The target is GL19027, from the obscura group of flies.

Target sequence: MSSLPRGFGRFLTPGSELNNELSQKIAVFDAMTIEREELDNDISLLRKQQADTEDRLAEALAEDEFQSFLSGQQVVAQSYTDLENIINQQIGSIVDKLAAKYERIVYLDNDLRKLKESIEKGVAAANAQLTSAASM

Starting binder, an 89-residue minibinder: EEEEEEEEEEEEDEEEEKEEERKKIVIILLEKVLENTGKLIQILHPKVKEEVLEMFEEVEEKIEKAGSLTVEEIIKLIKELNEVVKKLP

In silico complex, binder last:
């Protein structure tokens, strides 16, 4: 017989708090997933910027056009040391940003995995409770 | 009436000096690109394909074995390193 007895208020109250906690976890998971996707996009852009900068500078130097490159960058560098500093700053900064973003991704992927497992366990537990309550 | 020959030598010395400066700059760029590419490979190592690691190592060997590199050879190596970066995960 599948009819439920009177007193159904007992079935609803604990499930409401569990569902609220699951909703909070799901919201955090969604926010972290969005951040993860933004990091992927940032990395793609930075790697293109790195390659473009390195190729353009190499081509300018190969064709003896590096003075035009310096003018386009609005730099007054007239010496070997100034150009070396510009190379180190532009290219080094991009790679430093890439390294930080890759390290953040490693951290996010680990947390996302743990959070997903926690959410899946909570959903299974909530479903098990609802199924048991319905059969009473 | 005596010294127009000095003028030609000064012009040749200035041109040679400019070419040496250009080569020094291209070498610095190669060294920076090599260092940065190696840093990315080290960070990404578990996911980097063997084929890409071999490309990087071949560039390193070309640099180590060459007693002297021309500007054109250096530019080629920079472009090869950029191809390595494009193939990183």
């Amino acid at each position: 017989m599948s009819s439920l007895p009177r007193g159904f208020g007992r079935f609803l109250t604990p499930g409401s708090e569990l569902n609220n906690e699951l909703s909070q976890k799901i919201a955090v998971f969604d926010a972290m997933t969005i951040e993860r996707e933004e990091l992927d996009n940032d990395i793609s852009l930075l790697r293109k910027q790195q390659a473009d900068t390195e190729d353009r500078l190499a081509e300018a130097l190969a064709e003896d056009e590096f003075q035009s490159f310096l003018s386009g960058q609005q730099v007054v560098a007239q010496s070997y040391t100034d150009l070396e500093n510009i190379i180190n700053q532009q290219i080094g900064s991009i790679v430093d940003k890439l390294a930080a973003k890759y390290e953040r991704i490693v951290y996010l992927d680990n947390d996302l995995r743990k959070l997903k497992e926690s959410i899946e366990k909570g959903v299974a537990a909530a479903n098990a409770q609802l199924t048991s309550a319905a059969s009473m | 009436e005596e010294e127009e020959e000095e003028e030609e030598e000064e012009e040749e010395d200035e041109e040679e000096e400019k070419e040496e400066e250009r080569k020094k700059i291209v070498i610095i760029l190669l060294e920076k690109v090599l260092e940065n590419t190696g840093k990315l490979i080290q960070i990404l190592h578990p996911k980097v394909k063997e084929e890409v690691l071999e490309m990087f190592e071949e560039v390193e060997e070309k640099i180590e074995k060459a007693g002297s590199l021309t500007v054109e050879e250096i530019i080629k190596l920079i472009k090869e390193l950029n191809e390595v970066v494009k193939k990183l995960p």

All structures and outcomes here come from computation, and none has been measured in an experiment.

## Mutant 1: K24L and K86M

In the binder's first helix, K24 rests against target Y80, while K86 in the third helix only grazes target R47 and A51. With both replacements, computed binding stays about level, and the starting binder remains the best design so far. L24 finds no lasting partner and M86 settles against R47. The lost and gained contacts may offset each other, or both may matter little.

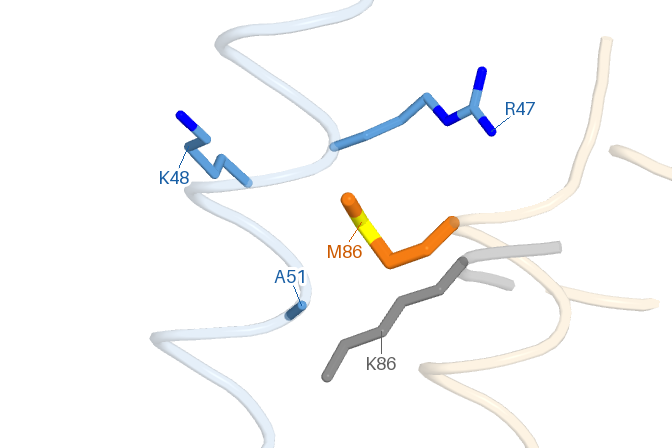
K86M near target R47, K48 and A51, with the old side chain in gray, the new one in orange and target residues in blue. Dashes in these pictures mark polar contacts in a single prediction; the discussion ignores those that don't recur across predictions.

## Mutant 2: R22A

Binder R22, in the first helix, hydrogen-bonds to the backbone of target L61 and A62 and lies against D64, where a target helix gives way to a loop. The alanine mutant is less likely to bind, by the model, and is dropped. It cannot be placed on the target with confidence. Alanine has neither arginine's reach nor its side-chain hydrogen-bond donors, so an anchor is probably lost.

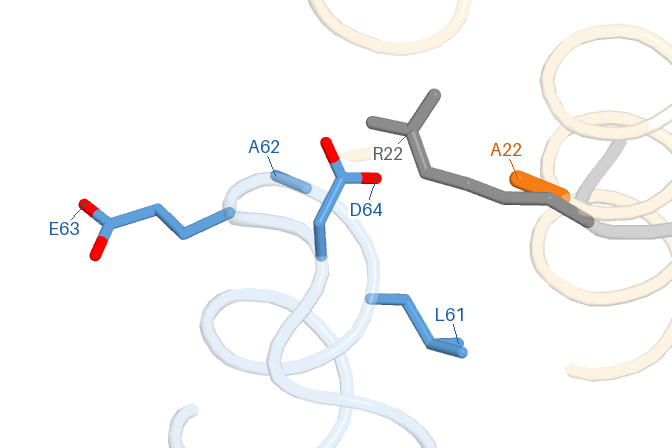
R22A beside target L61, A62, E63 and D64.

## Mutant 3: L40Y and I78P

Binder L40 sits against the hydrophobic target residues V95 and L98, and I78 in the third helix just brushes target A58. The calculation disfavors this pair and gives no reliable complex. Proline could disrupt the helix because it lacks a backbone NH, or tyrosine's hydroxyl could be awkward to bury. This mutant cannot separate the two explanations.

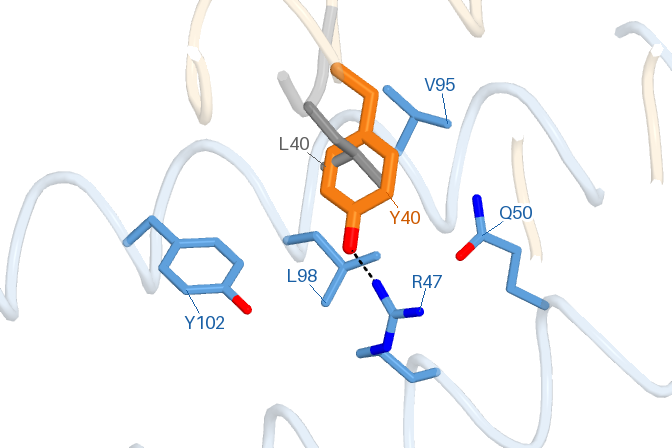
L40Y with target V95, L98 and Y102 nearby.

## Mutant 4: I28L and N36S

Along the binder's first helix, I28 touches target Y80 and E84, and N36 touches V95. The score is essentially unchanged, so neither replacement is kept. L28 shifts to E84 and I87, and S36 still reaches V95. Elsewhere, binder K79 loses its salt bridge to target E59. These modest changes in shape seem tolerated, at least together.

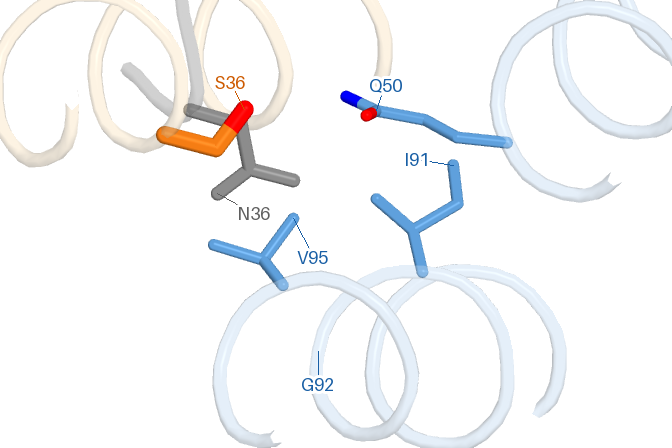
N36S near target I91, G92 and V95.

## Mutant 5: K32W

Binder K32, midway along the first helix, leans on target I87. Computed binding goes down with tryptophan here, and the replacement is discarded. No trustworthy arrangement of the two chains emerges. A large, rigid ring may not fit where a flexible lysine can bend away, so a hydrophobic neighbor does not guarantee room for a bigger hydrophobic residue.

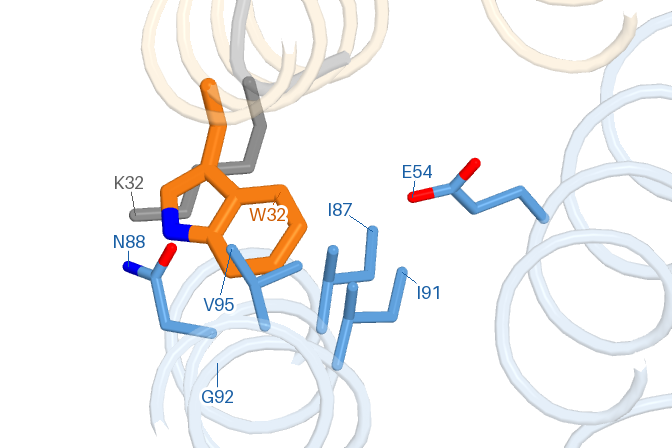
K32W among target I87, N88 and I91.

## Mutant 6: K24M and K86E

Binder K24 contacts target Y80, and K86 lies at the fringe of target R47 and A51. By the model, this mutant is about as likely to bind as the best design so far, which stays in place. M24 preserves the Y80 contact. E86 remains peripheral and forms no salt bridge with R47, suggesting that opposite charges offer little unless the geometry brings them together.

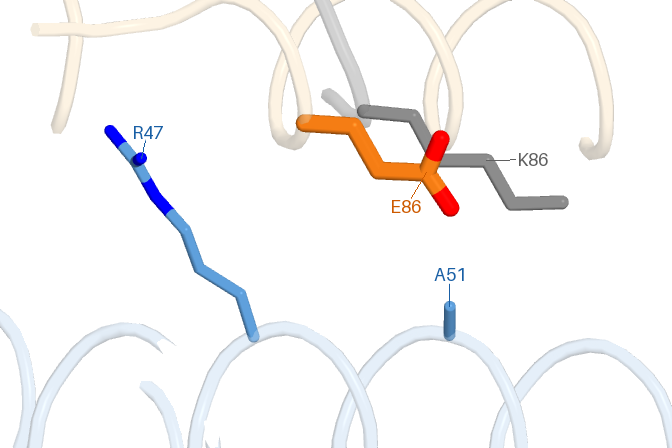
K86E near target R47 and A51.

## Mutant 7: L29I and L88N

Binder L29 nestles against target L57 and I87, while L88, in the binder's tail, hydrogen-bonds through its backbone to target R47. The mutant is inferior by the score and is set aside. Its position on the target is uncertain. Isoleucine branches closer to the backbone than leucine and may fit poorly, while asparagine could unsettle the tail. Either could be responsible.

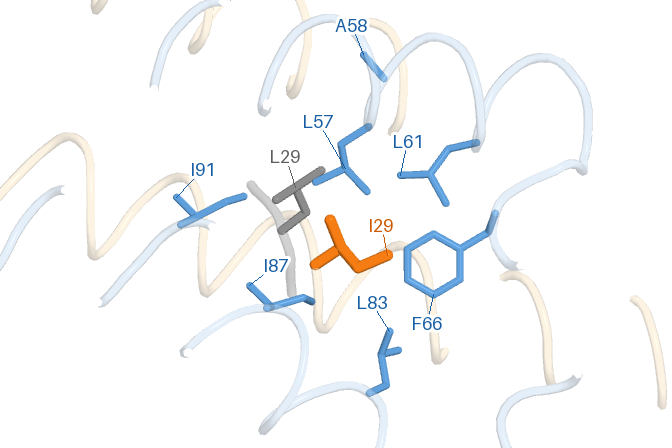
L29I surrounded by target L57, A58, L61 and I87.

## Mutant 8: K32D and N36V

One turn apart on the binder's first helix, K32 and N36 touch target I87 and V95, respectively. The modelled interface deteriorates, leaving no dependable structure, and the pair is not kept. Aspartate would put a negative charge near a hydrophobic side chain, and both new residues are less comfortable in a helix than lysine is. Their separate effects are unknown.

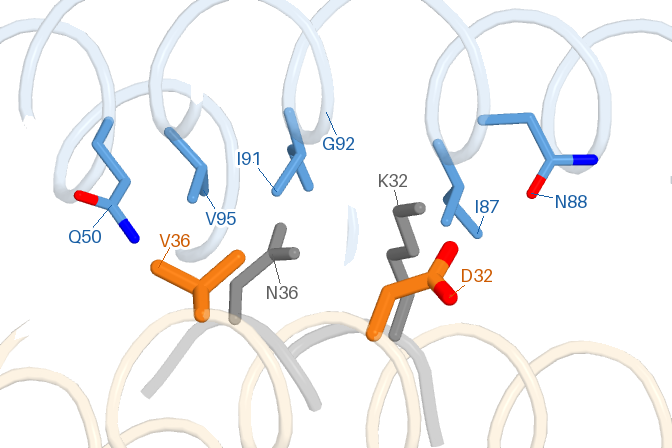
K32D and N36V facing target I87, N88, I91 and V95.

## Mutant 9: K24V and L88V

These replacements alter binder K24, which lies on target Y80, and L88, whose backbone bonds to target R47. Together they are disfavored by the calculation, which cannot settle on a binding arrangement, and both are dropped. Both mutants that change L88 fare worse, hinting that its side chain helps position the tail. However, each carries a second replacement, and valine may also suit the helix poorly at 24.

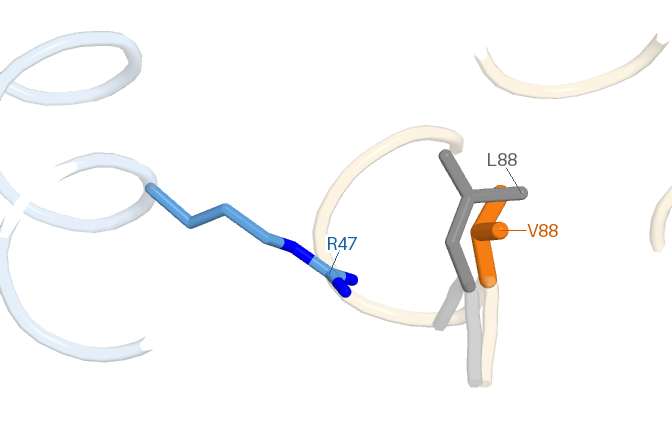
L88V near target R47, with the mutant overlaid on the earlier design's pose.

## Mutant 10: L40F

Binder L40, late in the first helix, contacts target V95 and L98. With phenylalanine in its place, computed binding goes up sharply, and this becomes the best design so far.

F40 keeps both contacts and adds A99 and Y102. Nearby, binder I43 gains target Y102 and E103, and binder K47 reaches target D109, although two backbone hydrogen bonds near the binder's C-terminus disappear. The ring probably fills a hydrophobic patch that leucine only partly covers. Size alone is therefore unlikely to explain mutant 3, where the hydroxyl and the proline both remain suspects.

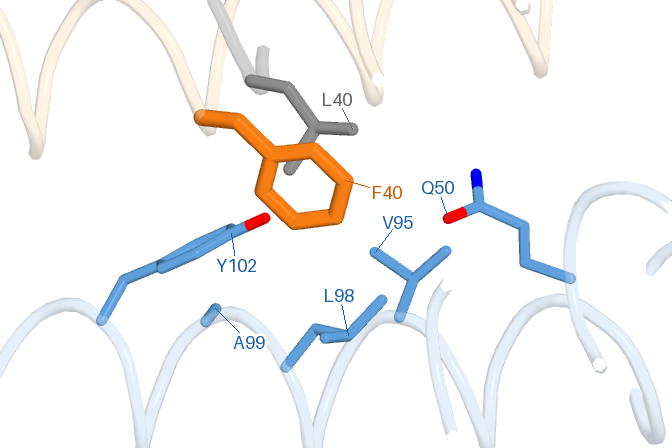
L40F against target V95, L98, A99 and Y102.

## Mutant 11: L29V

In the design carrying F40, binder L29 touches target L57, A58 and I87. The valine mutant is less likely to bind, by the model, so leucine stays. V29 holds L57 and I87 but trades A58 for L61, and binder R22 and I25 stop packing against L61. The shorter side chain seems to make its neighbors resettle less favorably. As with isoleucine, branching near the backbone may also hurt.

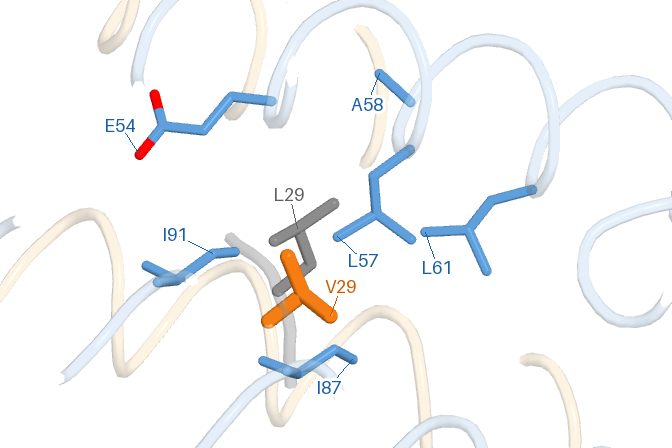
L29V among target L57, A58, L61 and I87.

## Mutant 12: K39R

Binder K39 forms a salt bridge with target D96 in the starting design, but with F40 next door it only skims D96 and A99. Arginine proves superior by the score and is carried forward. R39 restores the salt bridge and lies against A99. Its longer reach and broad guanidinium group probably bridge a gap that lysine no longer spans well.

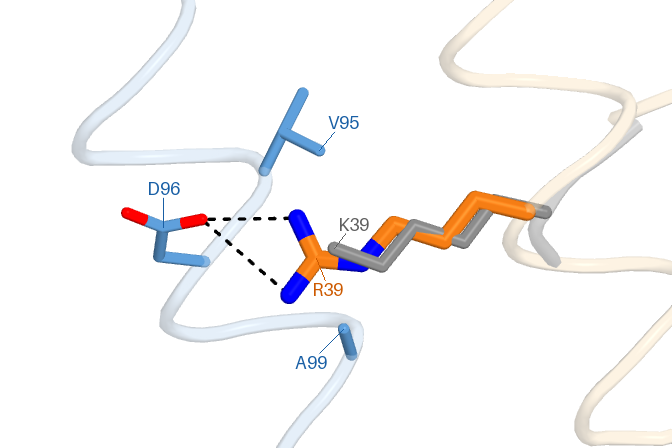
K39R beside target V95, D96 and A99.

## Mutant 13: K24R and K32T

In the best design so far, binder K24 has no stable partner and K32 hydrogen-bonds to target N88. The modelled interface improves, and both replacements are kept.

R24 forms a salt bridge with target E84, while T32 and binder I28 both come to rest on target I87. A compact, uncharged threonine may let the helix sit closer, which would fit the poorer results with tryptophan and aspartate. The new salt bridge could equally explain the gain.

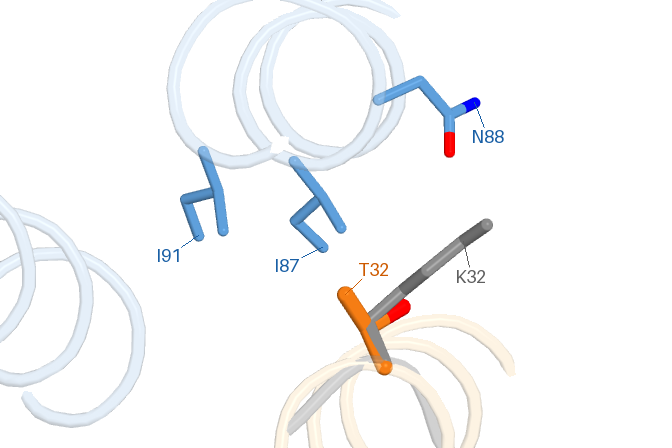
K32T next to target I87, N88 and I91.

## Mutant 14: V33K

Binder V33, in the first helix, rests against target E54. The calculation shows no real preference between valine and lysine, so valine remains. K33 keeps the contact and adds a salt bridge to E54. The cost of stripping water from the charges and restraining a flexible lysine may cancel the attraction.

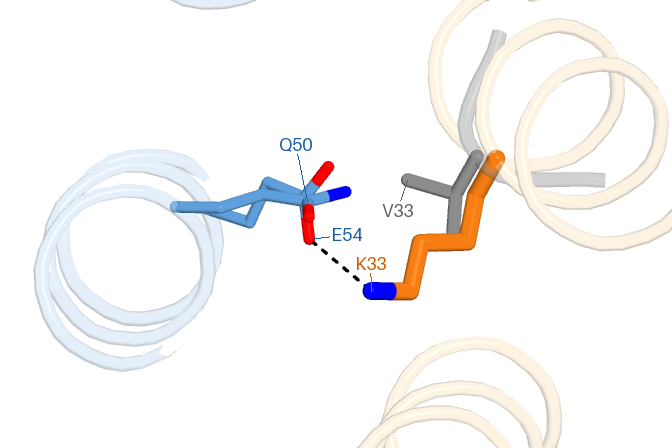
V33K near target Q50 and E54.

## Mutant 15: L29R

This replacement puts a charge at binder L29, which contacts target L57, A58 and I87. Computed binding goes down, and leucine is retained.

R29 still touches L57, makes salt bridges with target E54 and E84, and hydrogen-bonds to N88. Meanwhile, binder R24 loses E84, and I28 and T32 lose I87. The new polar bonds apparently fail to repay the disturbed hydrophobic packing and the competition for E84.

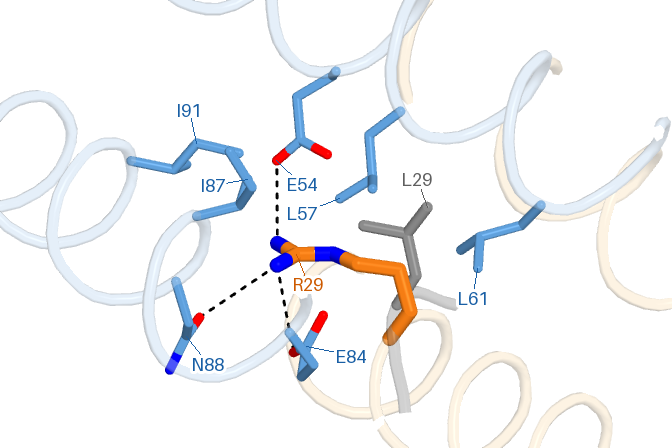
L29R with target E54, L57, E84, I87 and N88.

## Mutant 16: E21G and R39I

Toward opposite ends of the binder's first helix, E21 lies against target Y80 and R39 pairs with target D96. This mutant is far inferior by the score and is discarded. G21 hardly reaches Y80, and I39 has no persistent contact. Losing the salt bridge probably hurts, in keeping with mutant 12, but glycine also tends to destabilize helices and may share the blame.

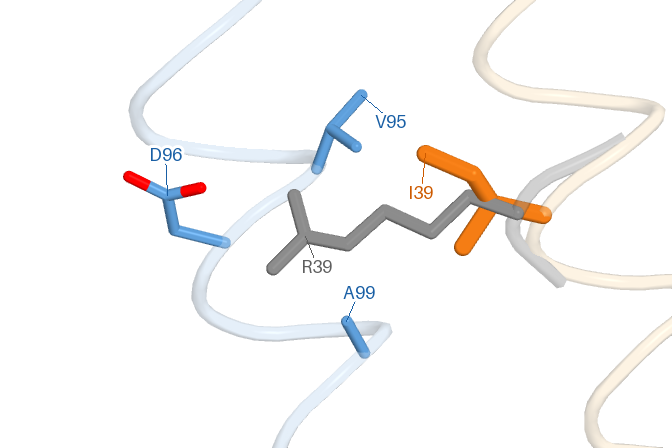
R39I near target V95, D96 and A99.

## Mutant 17: I25R and N82Q

Binder I25 touches target L61, Y80 and E84, while N82 in the third helix makes only glancing contact with target E54 and D55. The pair is favored by the calculation, and both replacements are kept.

R25 lays its aliphatic stem against L61 and L83 and hydrogen-bonds to the backbone of L61 and E63. Q82, one methylene longer than asparagine, hydrogen-bonds to E54, D55 and the A51 backbone. Binder R22 shifts into a salt bridge with target D64, and binder E21 hydrogen-bonds to Y80. Extra reach plausibly helps at both positions, though neither is tested alone.

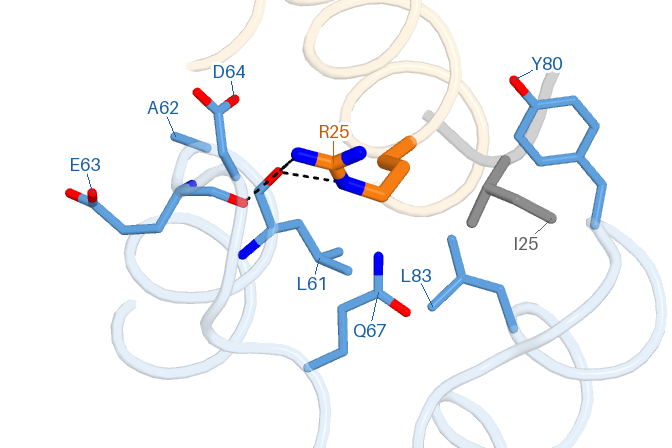
I25R among target L61, E63, Y80 and L83.

## What the predictions favor

The best design overall is mutant 17, which carries K24R, I25R, K32T, K39R, L40F and N82Q. By the model, it is much more likely to bind than the starting binder, and its interface is predicted with confidence.

Final binder: EEEEEEEEEEEEDEEEEKEEERKRRVIILLETVLENTGRFIQILHPKVKEEVLEMFEEVEEKIEKAGSLTVEEIIKLIKELQEVVKKLP

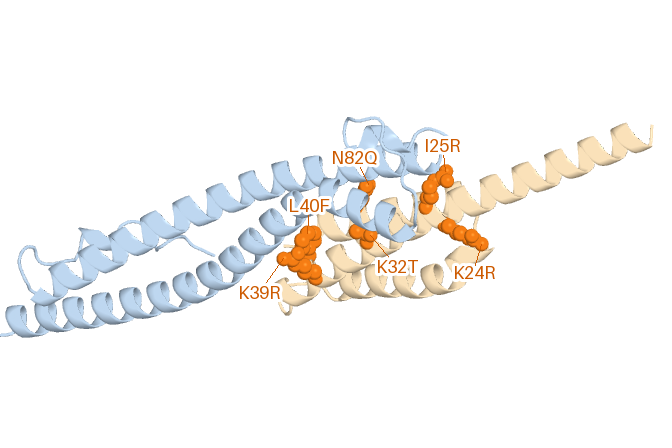
The final complex, with the target in pale blue, the binder in pale orange and side chains that differ from the start as orange spheres.

The predictions favor a long binder helix with two hydrophobic anchors: leucine at 29, against target L57, A58, L61 and I87, and phenylalanine at 40, against V95, L98, A99 and Y102. Around them, they favor long polar side chains, most clearly arginine at 22 near target D64 and at 39 opposite D96. R24, R25, T32 and Q82 are supported only in pairs, and R24 ends up against target Y80, without its E84 salt bridge.

The calculations argue against shortening or charging binder position 29, putting tryptophan at 32, or removing R22. With less certainty, they discourage replacing L88, losing the charge at 39, and placing proline or glycine in the helices. An added salt bridge is not enough to raise predicted binding, particularly when it costs hydrophobic packing.